The target is an SHSP (small heat shock protein) domain-containing protein from Thermoprotei, and the sequence here may be a single domain of it. The binder is a nanobody, numbered sequentially along its chain rather than by an antibody scheme.

Target sequence: MEGLSPIYKWTKPLSYDMVYRGFNKARIVVFAEALDENNYKVVAREKDLLIYGYDELSNETYYLKIKLWFKIKKVEKVLKNGILTLNVKGKRFWIF

Starting nanobody: EVQLQESGGGLVQAGGSLRLSCAASGRTSSIQILGWFRQAPGKEREFVAEILWRSGSTYYADSVKGRFTISRDNAKNTVYLQMNSLKPEDTAVYYCAAFVQTPPPSIYWGQGTQVTVSS

Predicted complex (target, then binder):
Amino acid sequence: MEGLSPIYKWTKPLSYDMVYRGFNKARIVVFAEALDENNYKVVAREKDLLIYGYDELSNETYYLKIKLWFKIKKVEKVLKNGILTLNVKGKRFWIF
Amino acid sequence: EVQLQESGGGLVQAGGSLRLSCAASGRTSSIQILGWFRQAPGKEREFVAEILWRSGSTYYADSVKGRFTISRDNAKNTVYLQMNSLKPEDTAVYYCAAFVQTPPPSIYWGQGTQVTVSS
């Protein structure tokens, strides 16, 4: 929160739950009532999963960073009724 | 907590076979997946094989399909990795791993057993 770049000056965090489903699988549920299909992105970098978006009505920016114990290979996402569900599959290699 | 003890590593000529064992102890009723990983010097630890404890379903890395077989002996809380048609590329330290669905979910690792395949 402190030390964020100017691009995230009005950023608000999103709430979420996460469950690991195996060595390289996780399911994440993000409570995202402010988001719709046109105002957010999900980005995967190494072990980091980033969700960020902008709500034009409230002029608010949202940001969530989730670190996983595996490197991310694939993210399947579904946004429905203000809930963003992410099914995350990791690479077969581990970094300790 | 779960403790894992690997055994069965050693030196073997290319084309040979070796059988690894992993004995699980402690709170073994919480184990959902048991698997094998390996790590060669200077490389990342990589997935080899896994077995789902309840169903017995198995999954293998592409590099070992058809050559390696993971299995379980329910009575002994032991998982095996039968390694056939071994290649020098299979040389690594092999680790047993257990995925346990506790709050929070956890992975337990054995100490590893060396497998060396000479040409």

The site on the target combines the strand residues Met18, Tyr20, Arg21, Gly22 and Lys67 with the loop residues Phe23, Leu68, Trp69, Phe93, Trp94, Ile95 and Phe96, making it rich in aromatic side chains.

All structures and outcomes here are computed from models of the interface, and none is measured. Every mutation is in the nanobody, and each design is compared with the reference, the best design so far.

## Design 1: Positions 98 and 107

What does A98F + I107V, in CDR3, do to the starting nanobody?

Prediction: It makes binding less likely, by the model. Neither version settles into a reliable position on the target, so contacts cannot explain the drop or divide it between the mutations. The start remains the reference.

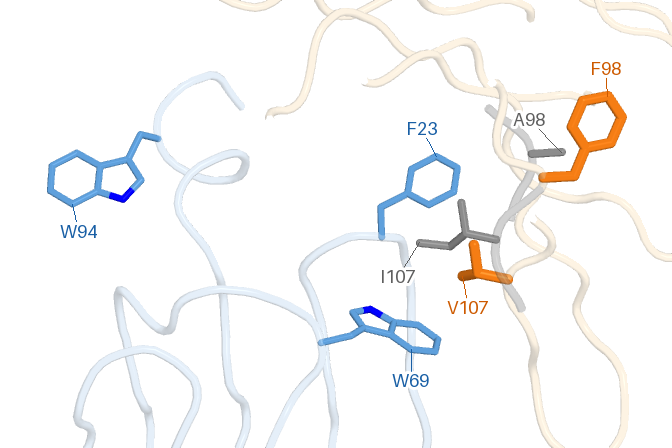
A98F + I107V near target Phe23, Trp69 and Trp94, with old side chains in gray, new ones in orange and target residues in blue. Only one of the repeated predictions is pictured each time, with dashes for its possible hydrogen bonds; a bond that most other predictions lack is treated as absent in the text.

## Design 2: Threonine at 107

How does I107T fare, trading a hydrocarbon side chain for a smaller, polar one?

Prediction: The model rates this design less likely to bind. Its placement is as uncertain as that of the start, leaving no contacts to reason from. Ile107 stays.

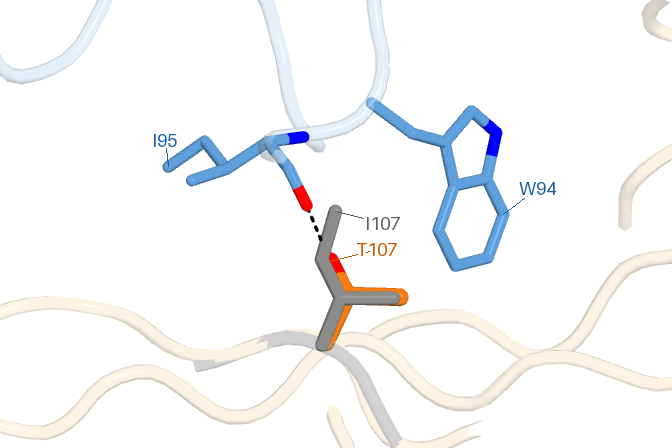
I107T near target Trp94 and Ile95, with the old binder overlaid on the new pose.

## Design 3: Positions 33 and 99

What happens when I33V + F99G shrinks a side chain in CDR1 and removes one in CDR3?

Prediction: The nanobody becomes far more likely to bind, by the model. A definite pose appears, with Val33 resting against the target's Gly22, Phe23 and Trp69, and Gly99 just brushing Phe23 and Trp69. Removing a bulky ring may make room for the target's own rings, though this design cannot separate the two mutations. Both are carried into the new reference.

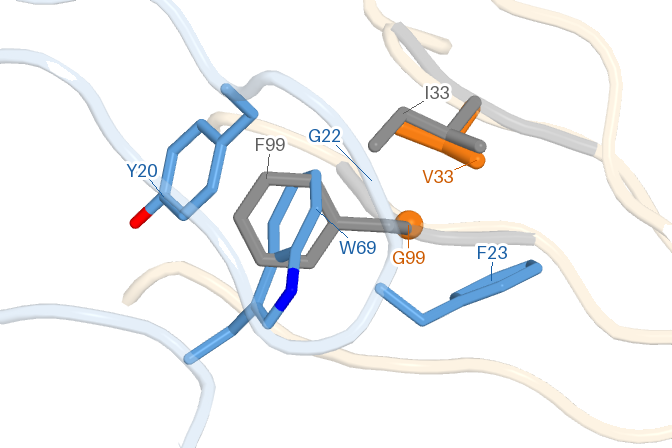
I33V + F99G with target Tyr20, Gly22, Phe23 and Trp69, the old binder overlaid on the new pose.

## Design 4: Positions 99 and 107

What follows from G99F + I107P, both in CDR3?

Prediction: Binding is far less likely in the model. In the reference, Gly99 and Ile107 both meet the target's Phe23 and Trp69; now no dependable pose remains. The restored ring may crowd those residues, while proline could bend the loop and cost it the isoleucine's packing. Either could be responsible, and neither is kept.

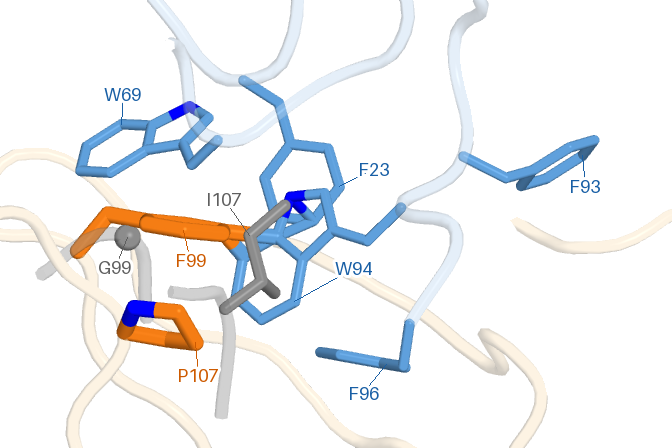
G99F + I107P with target Phe23, Trp69, Phe93, Trp94 and Phe96.

## Design 5: Methionine at 34

Does L34M, a swap between hydrophobic residues in CDR1, make a difference?

Prediction: The design is about as likely to bind as the reference. Leucine and methionine each only graze the target's Phe23, so the side chain probably contributes little to the interface. Leu34 is retained.

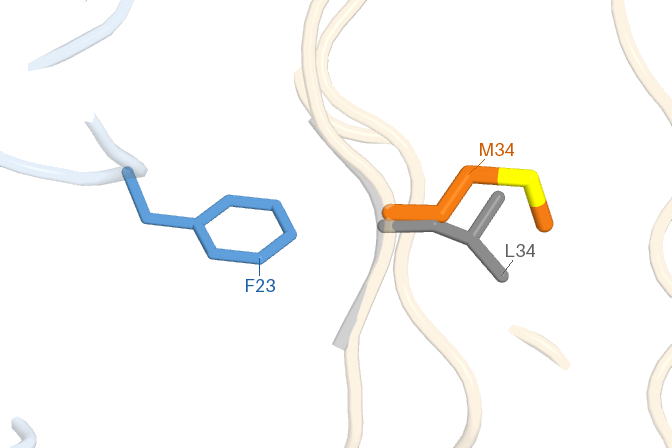
L34M beside target Phe23.

## Design 6: Positions 33 and 106

What comes of V33I + S106G, which restores the original CDR1 isoleucine and removes a CDR3 side chain?

Prediction: The modelled chance of binding hardly moves. Ile33 keeps the valine's contacts with target Gly22, Phe23 and Trp69 and also reaches Tyr20, while position 106 still skims Trp69. The nanobody's Gln101 gains packing on target Met18 and Tyr20 and a hydrogen bond to Tyr20, with no net benefit.

The reference stands. Since isoleucine is tolerated here, F99G looks like the main source of the gain in design 3.

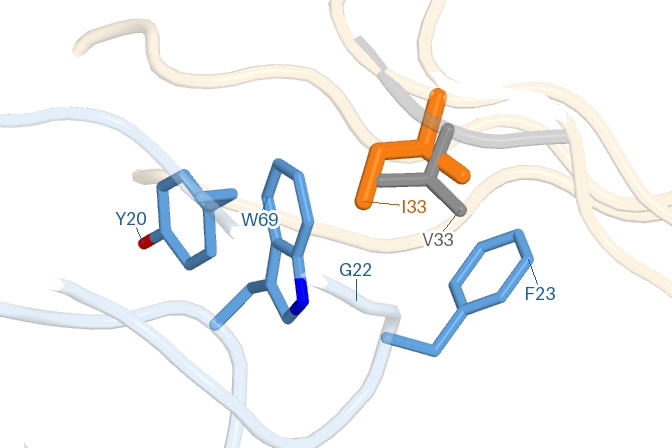
V33I with target Tyr20, Gly22, Phe23 and Trp69.

## Design 7: Aspartate at 35

What is the effect of G35D, which adds a negative charge at the end of CDR1?

Prediction: By the model, the nanobody is far less likely to bind. Gly35 lies at the edge of the target's Phe23, and with aspartate the pose becomes uncertain. The new side chain may take space that the ring needs, and a charge is costly to bury against it. Gly35 stays.

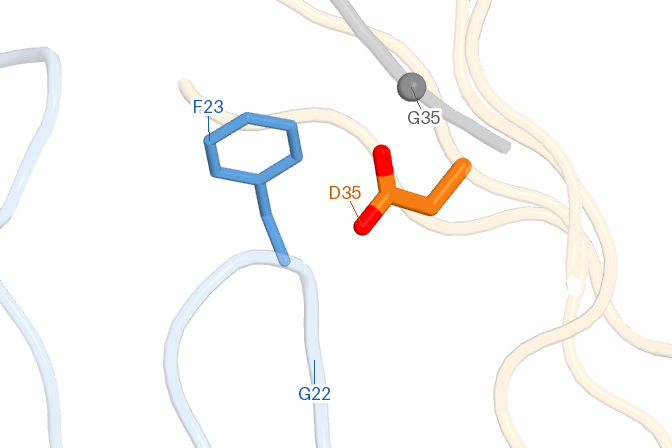
G35D near target Gly22 and Phe23.

## Design 8: Asparagine at 104

How does the nanobody respond to P104N, which replaces one of the consecutive prolines in CDR3?

Prediction: It is more likely to bind, by the model. Pro104 makes only glancing contact with the target's Lys67, and Asn104 has no lasting contact at all. Nearby, the nanobody's Gln101 now packs against target Met18 and Tyr20 and hydrogen-bonds to Tyr20.

A less rigid loop may seat Gln101 better, but design 6 gains the same contacts without improving, so they are at most part of the explanation. P104N joins the reference.

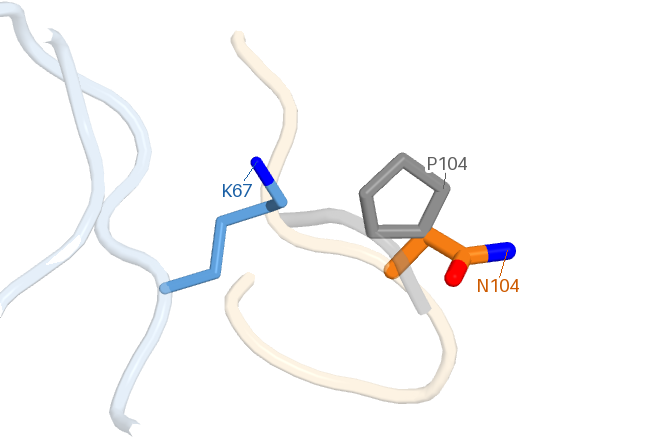
P104N near target Lys67.

## Design 9: Valine at 107

What does I107V do by itself in this reference?

Prediction: The likelihood of binding is essentially unchanged in the model. Ile107 lies against the target's Phe23, Trp69 and Phe93, whereas the shorter valine reaches only Trp69. The contacts do not explain why that loss costs so little, although a branched hydrophobic group on Trp69 may be enough. The reference keeps Ile107.

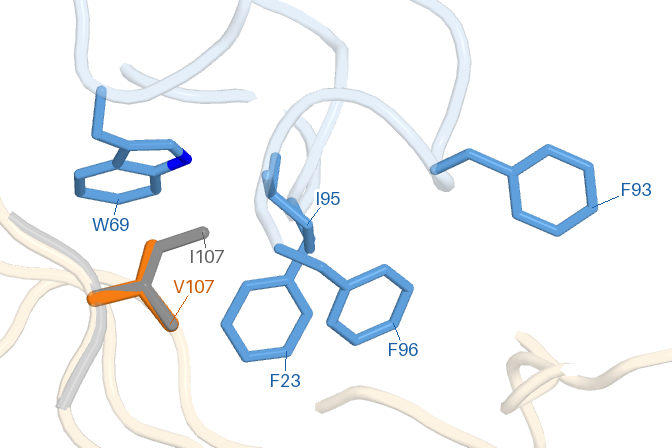
I107V with target Phe23, Trp69, Phe93, Ile95 and Phe96.

## Design 10: Tryptophan at 35

And G35W, which puts a large aromatic side chain in CDR1?

Prediction: This design is far less likely to bind, by the model. The light touch of Gly35 on target Phe23 gives way to no clear pose. A small charged residue and a large aromatic one have the same effect here, which points to lack of room as the shared problem. Glycine is kept.

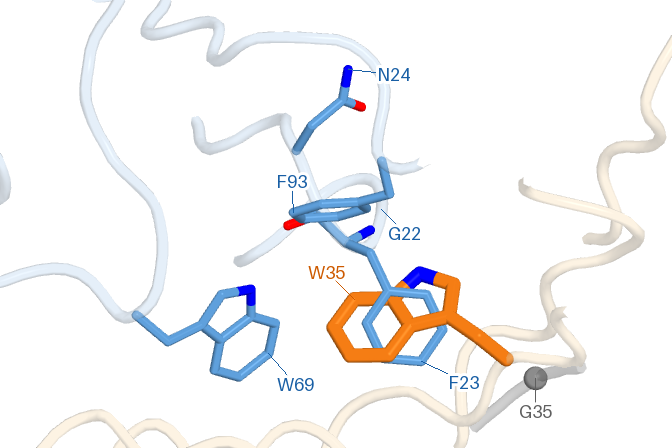
G35W, overlaid on the earlier design's pose, with target Gly22, Phe23, Asn24, Trp69 and Phe93.

## Design 11: Alanine at 32

What happens when Q32A cuts a CDR1 glutamine down to a methyl group?

Prediction: Binding becomes less likely in the model. Gln32 packs against the target's Trp69, while alanine only brushes Trp69 and Tyr20. The nanobody's Gln101 also loses its packing on target Met18 and its hydrogen bonds to Tyr20 and the Lys67 backbone. Gln32 may therefore both cover the tryptophan and help hold CDR3 in place, and it stays.

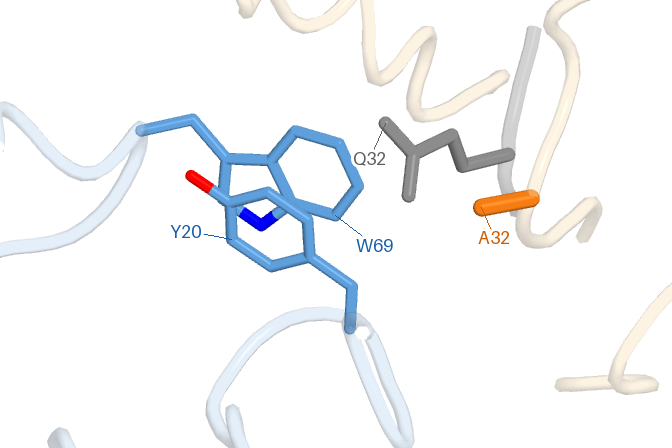
Q32A with target Tyr20 and Trp69.

## Design 12: Isoleucine at 99

How does G99I fare, with a branched hydrophobic side chain in CDR3?

Prediction: The model finds it far less likely to bind. Yet Ile99 touches more of the target than glycine does, packing on Tyr20, Gly22, Phe23 and Trp69. The nanobody's Phe37 and Arg45 also reach target Ile95 and Phe96, respectively, and its Gln101 bonds to the Met18 backbone.

Meanwhile Gln32 and Val33 lose their packing on target Trp69, and Gln101 its packing on Met18. The isoleucine seems to wedge the partners into a poorer arrangement, so new contacts need not mean a better fit. Gly99 remains.

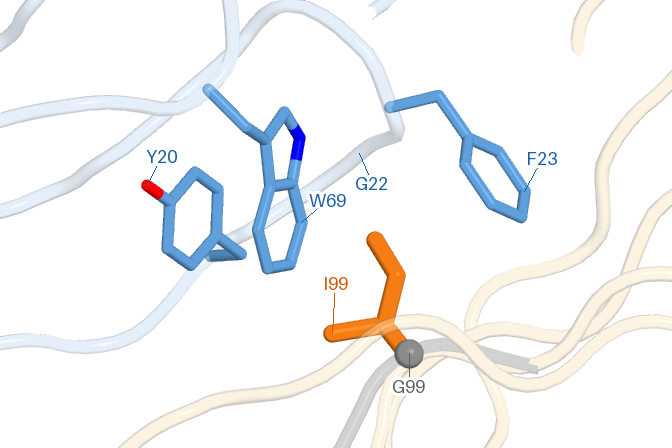
G99I with target Tyr20, Gly22, Phe23 and Trp69, the old binder overlaid on the new pose.

## Design 13: Positions 34 and 106

What does L34M + S106R bring, pairing methionine in CDR1 with a positive charge in CDR3?

Prediction: The nanobody is neither more nor less likely to bind, by the model. Position 34 still grazes the target's Phe23, and position 106 its Trp69. The nanobody's Gln32 and Arg45 gain packing on target Tyr20 and Phe96, respectively, to no evident advantage. Both mutated positions appear peripheral, and the reference is unchanged.

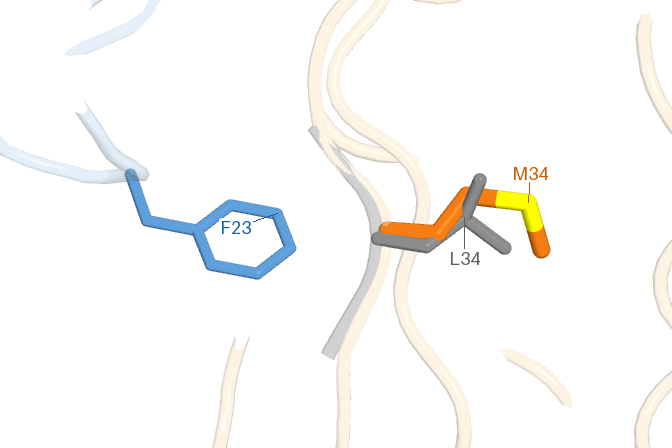
L34M next to target Phe23.

## Design 14: Methionine at 97

Where does A97M lead, lengthening a side chain at the base of CDR3?

Prediction: It leaves the design less likely to bind in the model. Methionine packs on the target's Phe23 as alanine does, but the nanobody's Ile107 loses contact with that ring. Design 9 tolerates the same loss, so crowding around Phe23 is perhaps the better explanation. Ala97 is retained.

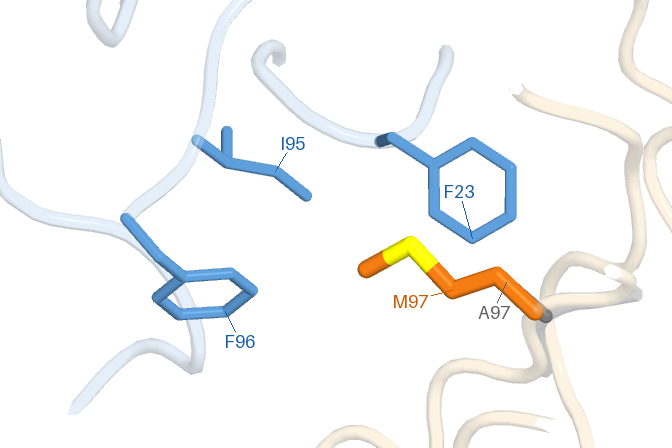
A97M with target Phe23, Ile95 and Phe96.

## Design 15: Serine at 99

What about G99S, which adds a small polar side chain?

Prediction: Modelled binding is far less likely. Where glycine sits lightly against target Phe23 and Trp69, serine leaves the nanobody without a settled pose. Even this side chain may be too big, or the loop may need a backbone shape that only glycine adopts easily. The mutation is dropped.

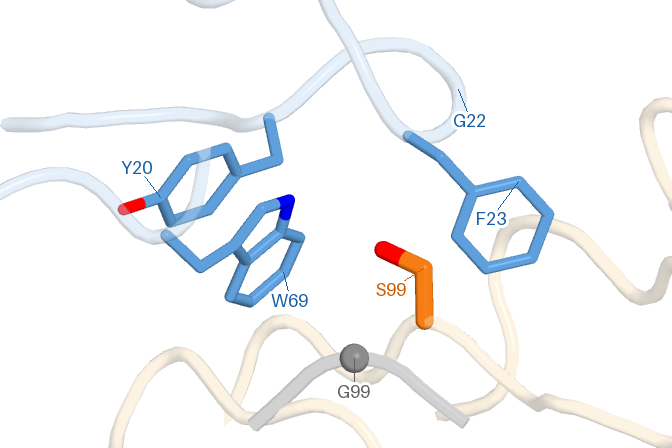
G99S near target Tyr20, Gly22, Phe23 and Trp69.

## Design 16: Positions 32 and 101

What results from Q32A + Q101A, shortening a glutamine in both CDR1 and CDR3?

Prediction: The pair makes the nanobody less likely to bind, by the model. Ala32 again only skims target Tyr20 and Trp69. Ala101 still packs on Tyr20, but it misses Met18 and has no amide to hydrogen-bond with Tyr20 or the Lys67 backbone. Q32A is already unfavorable alone, so the share due to Q101A is unclear. Both glutamines stay.

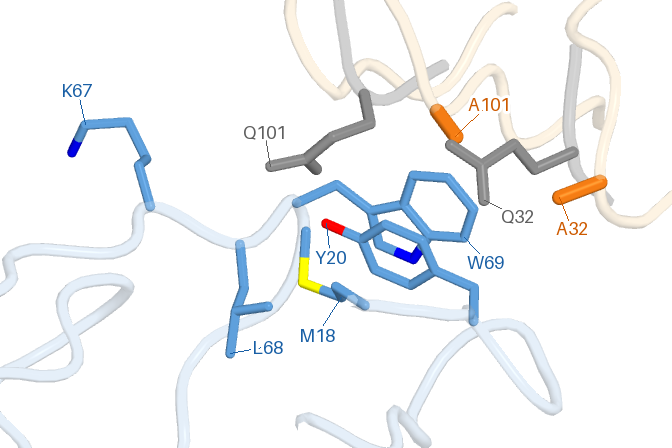
Q32A + Q101A with target Met18, Tyr20, Lys67, Leu68 and Trp69.

## Design 17: Lysine at 99

How does G99K compare, with its long, flexible, positively charged side chain?

Prediction: By the model, it is far less likely to bind. The close approach of Gly99 to target Phe23 and Trp69 is replaced by an uncertain placement. Hydrophobic, polar and charged replacements all fare badly, suggesting that the trouble is having a side chain at all. The reference holds.

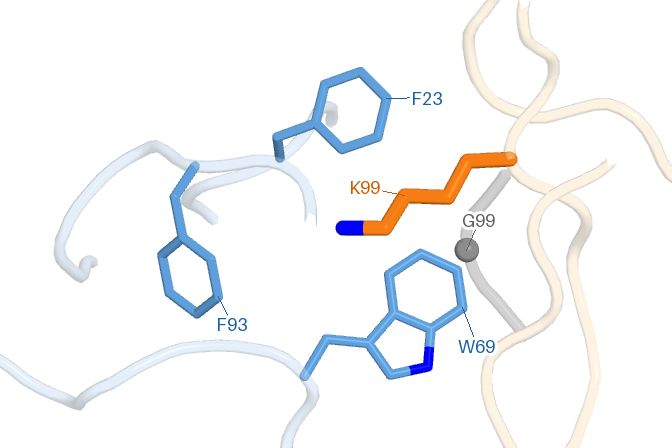
G99K near target Phe23, Trp69 and Phe93.

## Design 18: Positions 58 and 101

What is the outcome of T58P + Q101A, in CDR2 and CDR3?

Prediction: This combination is less likely to bind in the model. Position 58 makes no persistent target contact with either residue, and Ala101 again keeps only its packing on target Tyr20. The nanobody's Gln32 leaves Trp69 to pack on Tyr20 and bond to its backbone, while Phe47 picks up target Arg92.

Losing the Gln101 hydrogen bonds is a plausible cause, but proline could also disturb CDR2. Neither mutation is kept.

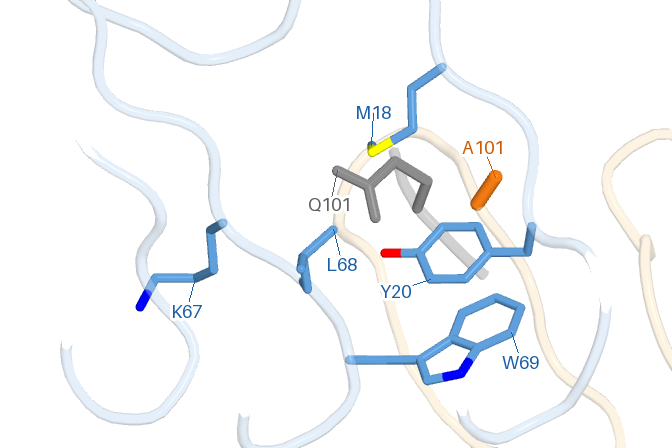
Q101A with target Met18, Tyr20, Lys67, Leu68 and Trp69.

## Design 19: Methionine at 106

Does S106M, a longer and more hydrophobic residue in CDR3, change anything?

Prediction: The model sees much the same likelihood of binding. Methionine, like serine, makes only marginal contact with the target's Trp69. With glycine and arginine also tolerated in paired designs, this side chain probably points away from the interface. Ser106 stays.

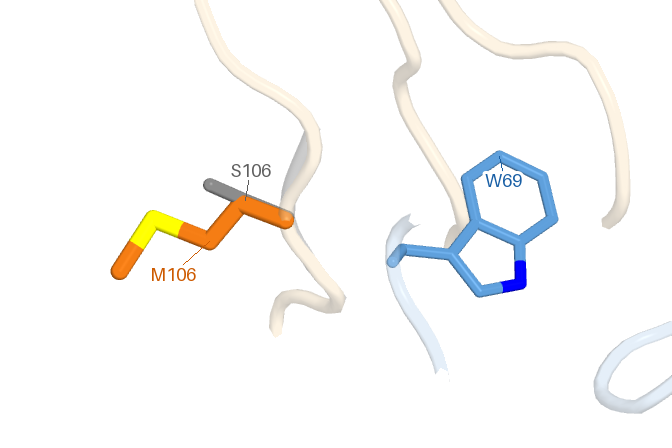
S106M beside target Trp69.

## What the target wants

The best design overall is design 8, which carries I33V + F99G + P104N. It has a confidently predicted interface and is far more likely to bind than the start, by the model.

Final nanobody: EVQLQESGGGLVQAGGSLRLSCAASGRTSSIQVLGWFRQAPGKEREFVAEILWRSGSTYYADSVKGRFTISRDNAKNTVYLQMNSLKPEDTAVYYCAAGVQTPNPSIYWGQGTQVTVSS

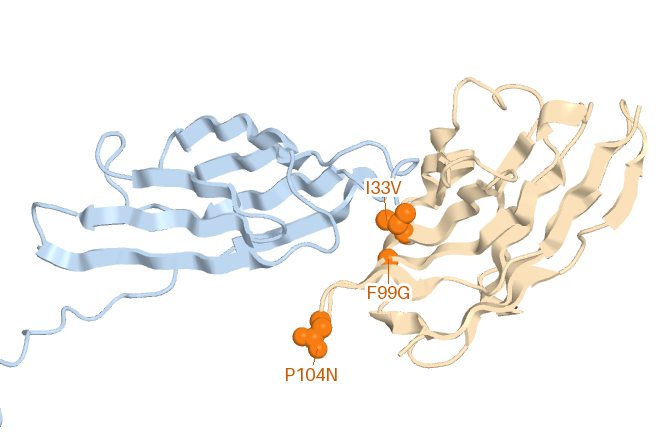
The final complex, with the target in pale blue, the binder in pale orange and the side chains that differ from the start as orange spheres.

The predictions favor a binder that makes room for the target's Phe23 and Trp69 and surrounds them with modest hydrophobic side chains. On the nanobody, that means glycine at 35 and 99, a small alanine at 97, and valine or isoleucine at 33 and 107.

Beside that core, they favor Gln32 against target Trp69 and asparagine over proline at 104. Gln101, with its hydrogen bonds to target Tyr20 and the Lys67 backbone, also looks worth keeping, though it is never mutated alone. Positions 34 and 106 tolerate the replacements tried.

Other modelled contacts go untested. The nanobody's Pro105 lies on target Lys67, Leu68 and Trp69, its Glu50 packs on Gly22 and Phe23 and bonds to the Phe23 backbone, and its Leu52 meets Arg21. From the framework, Phe37 touches target Phe23 and Phe93, Glu44 touches Ile95, and Glu46 touches Trp94.

The predictions disfavor shortening Gln32, enlarging Ala97 and, above all, adding a side chain at 35 or 99, even one that makes new contacts with the target.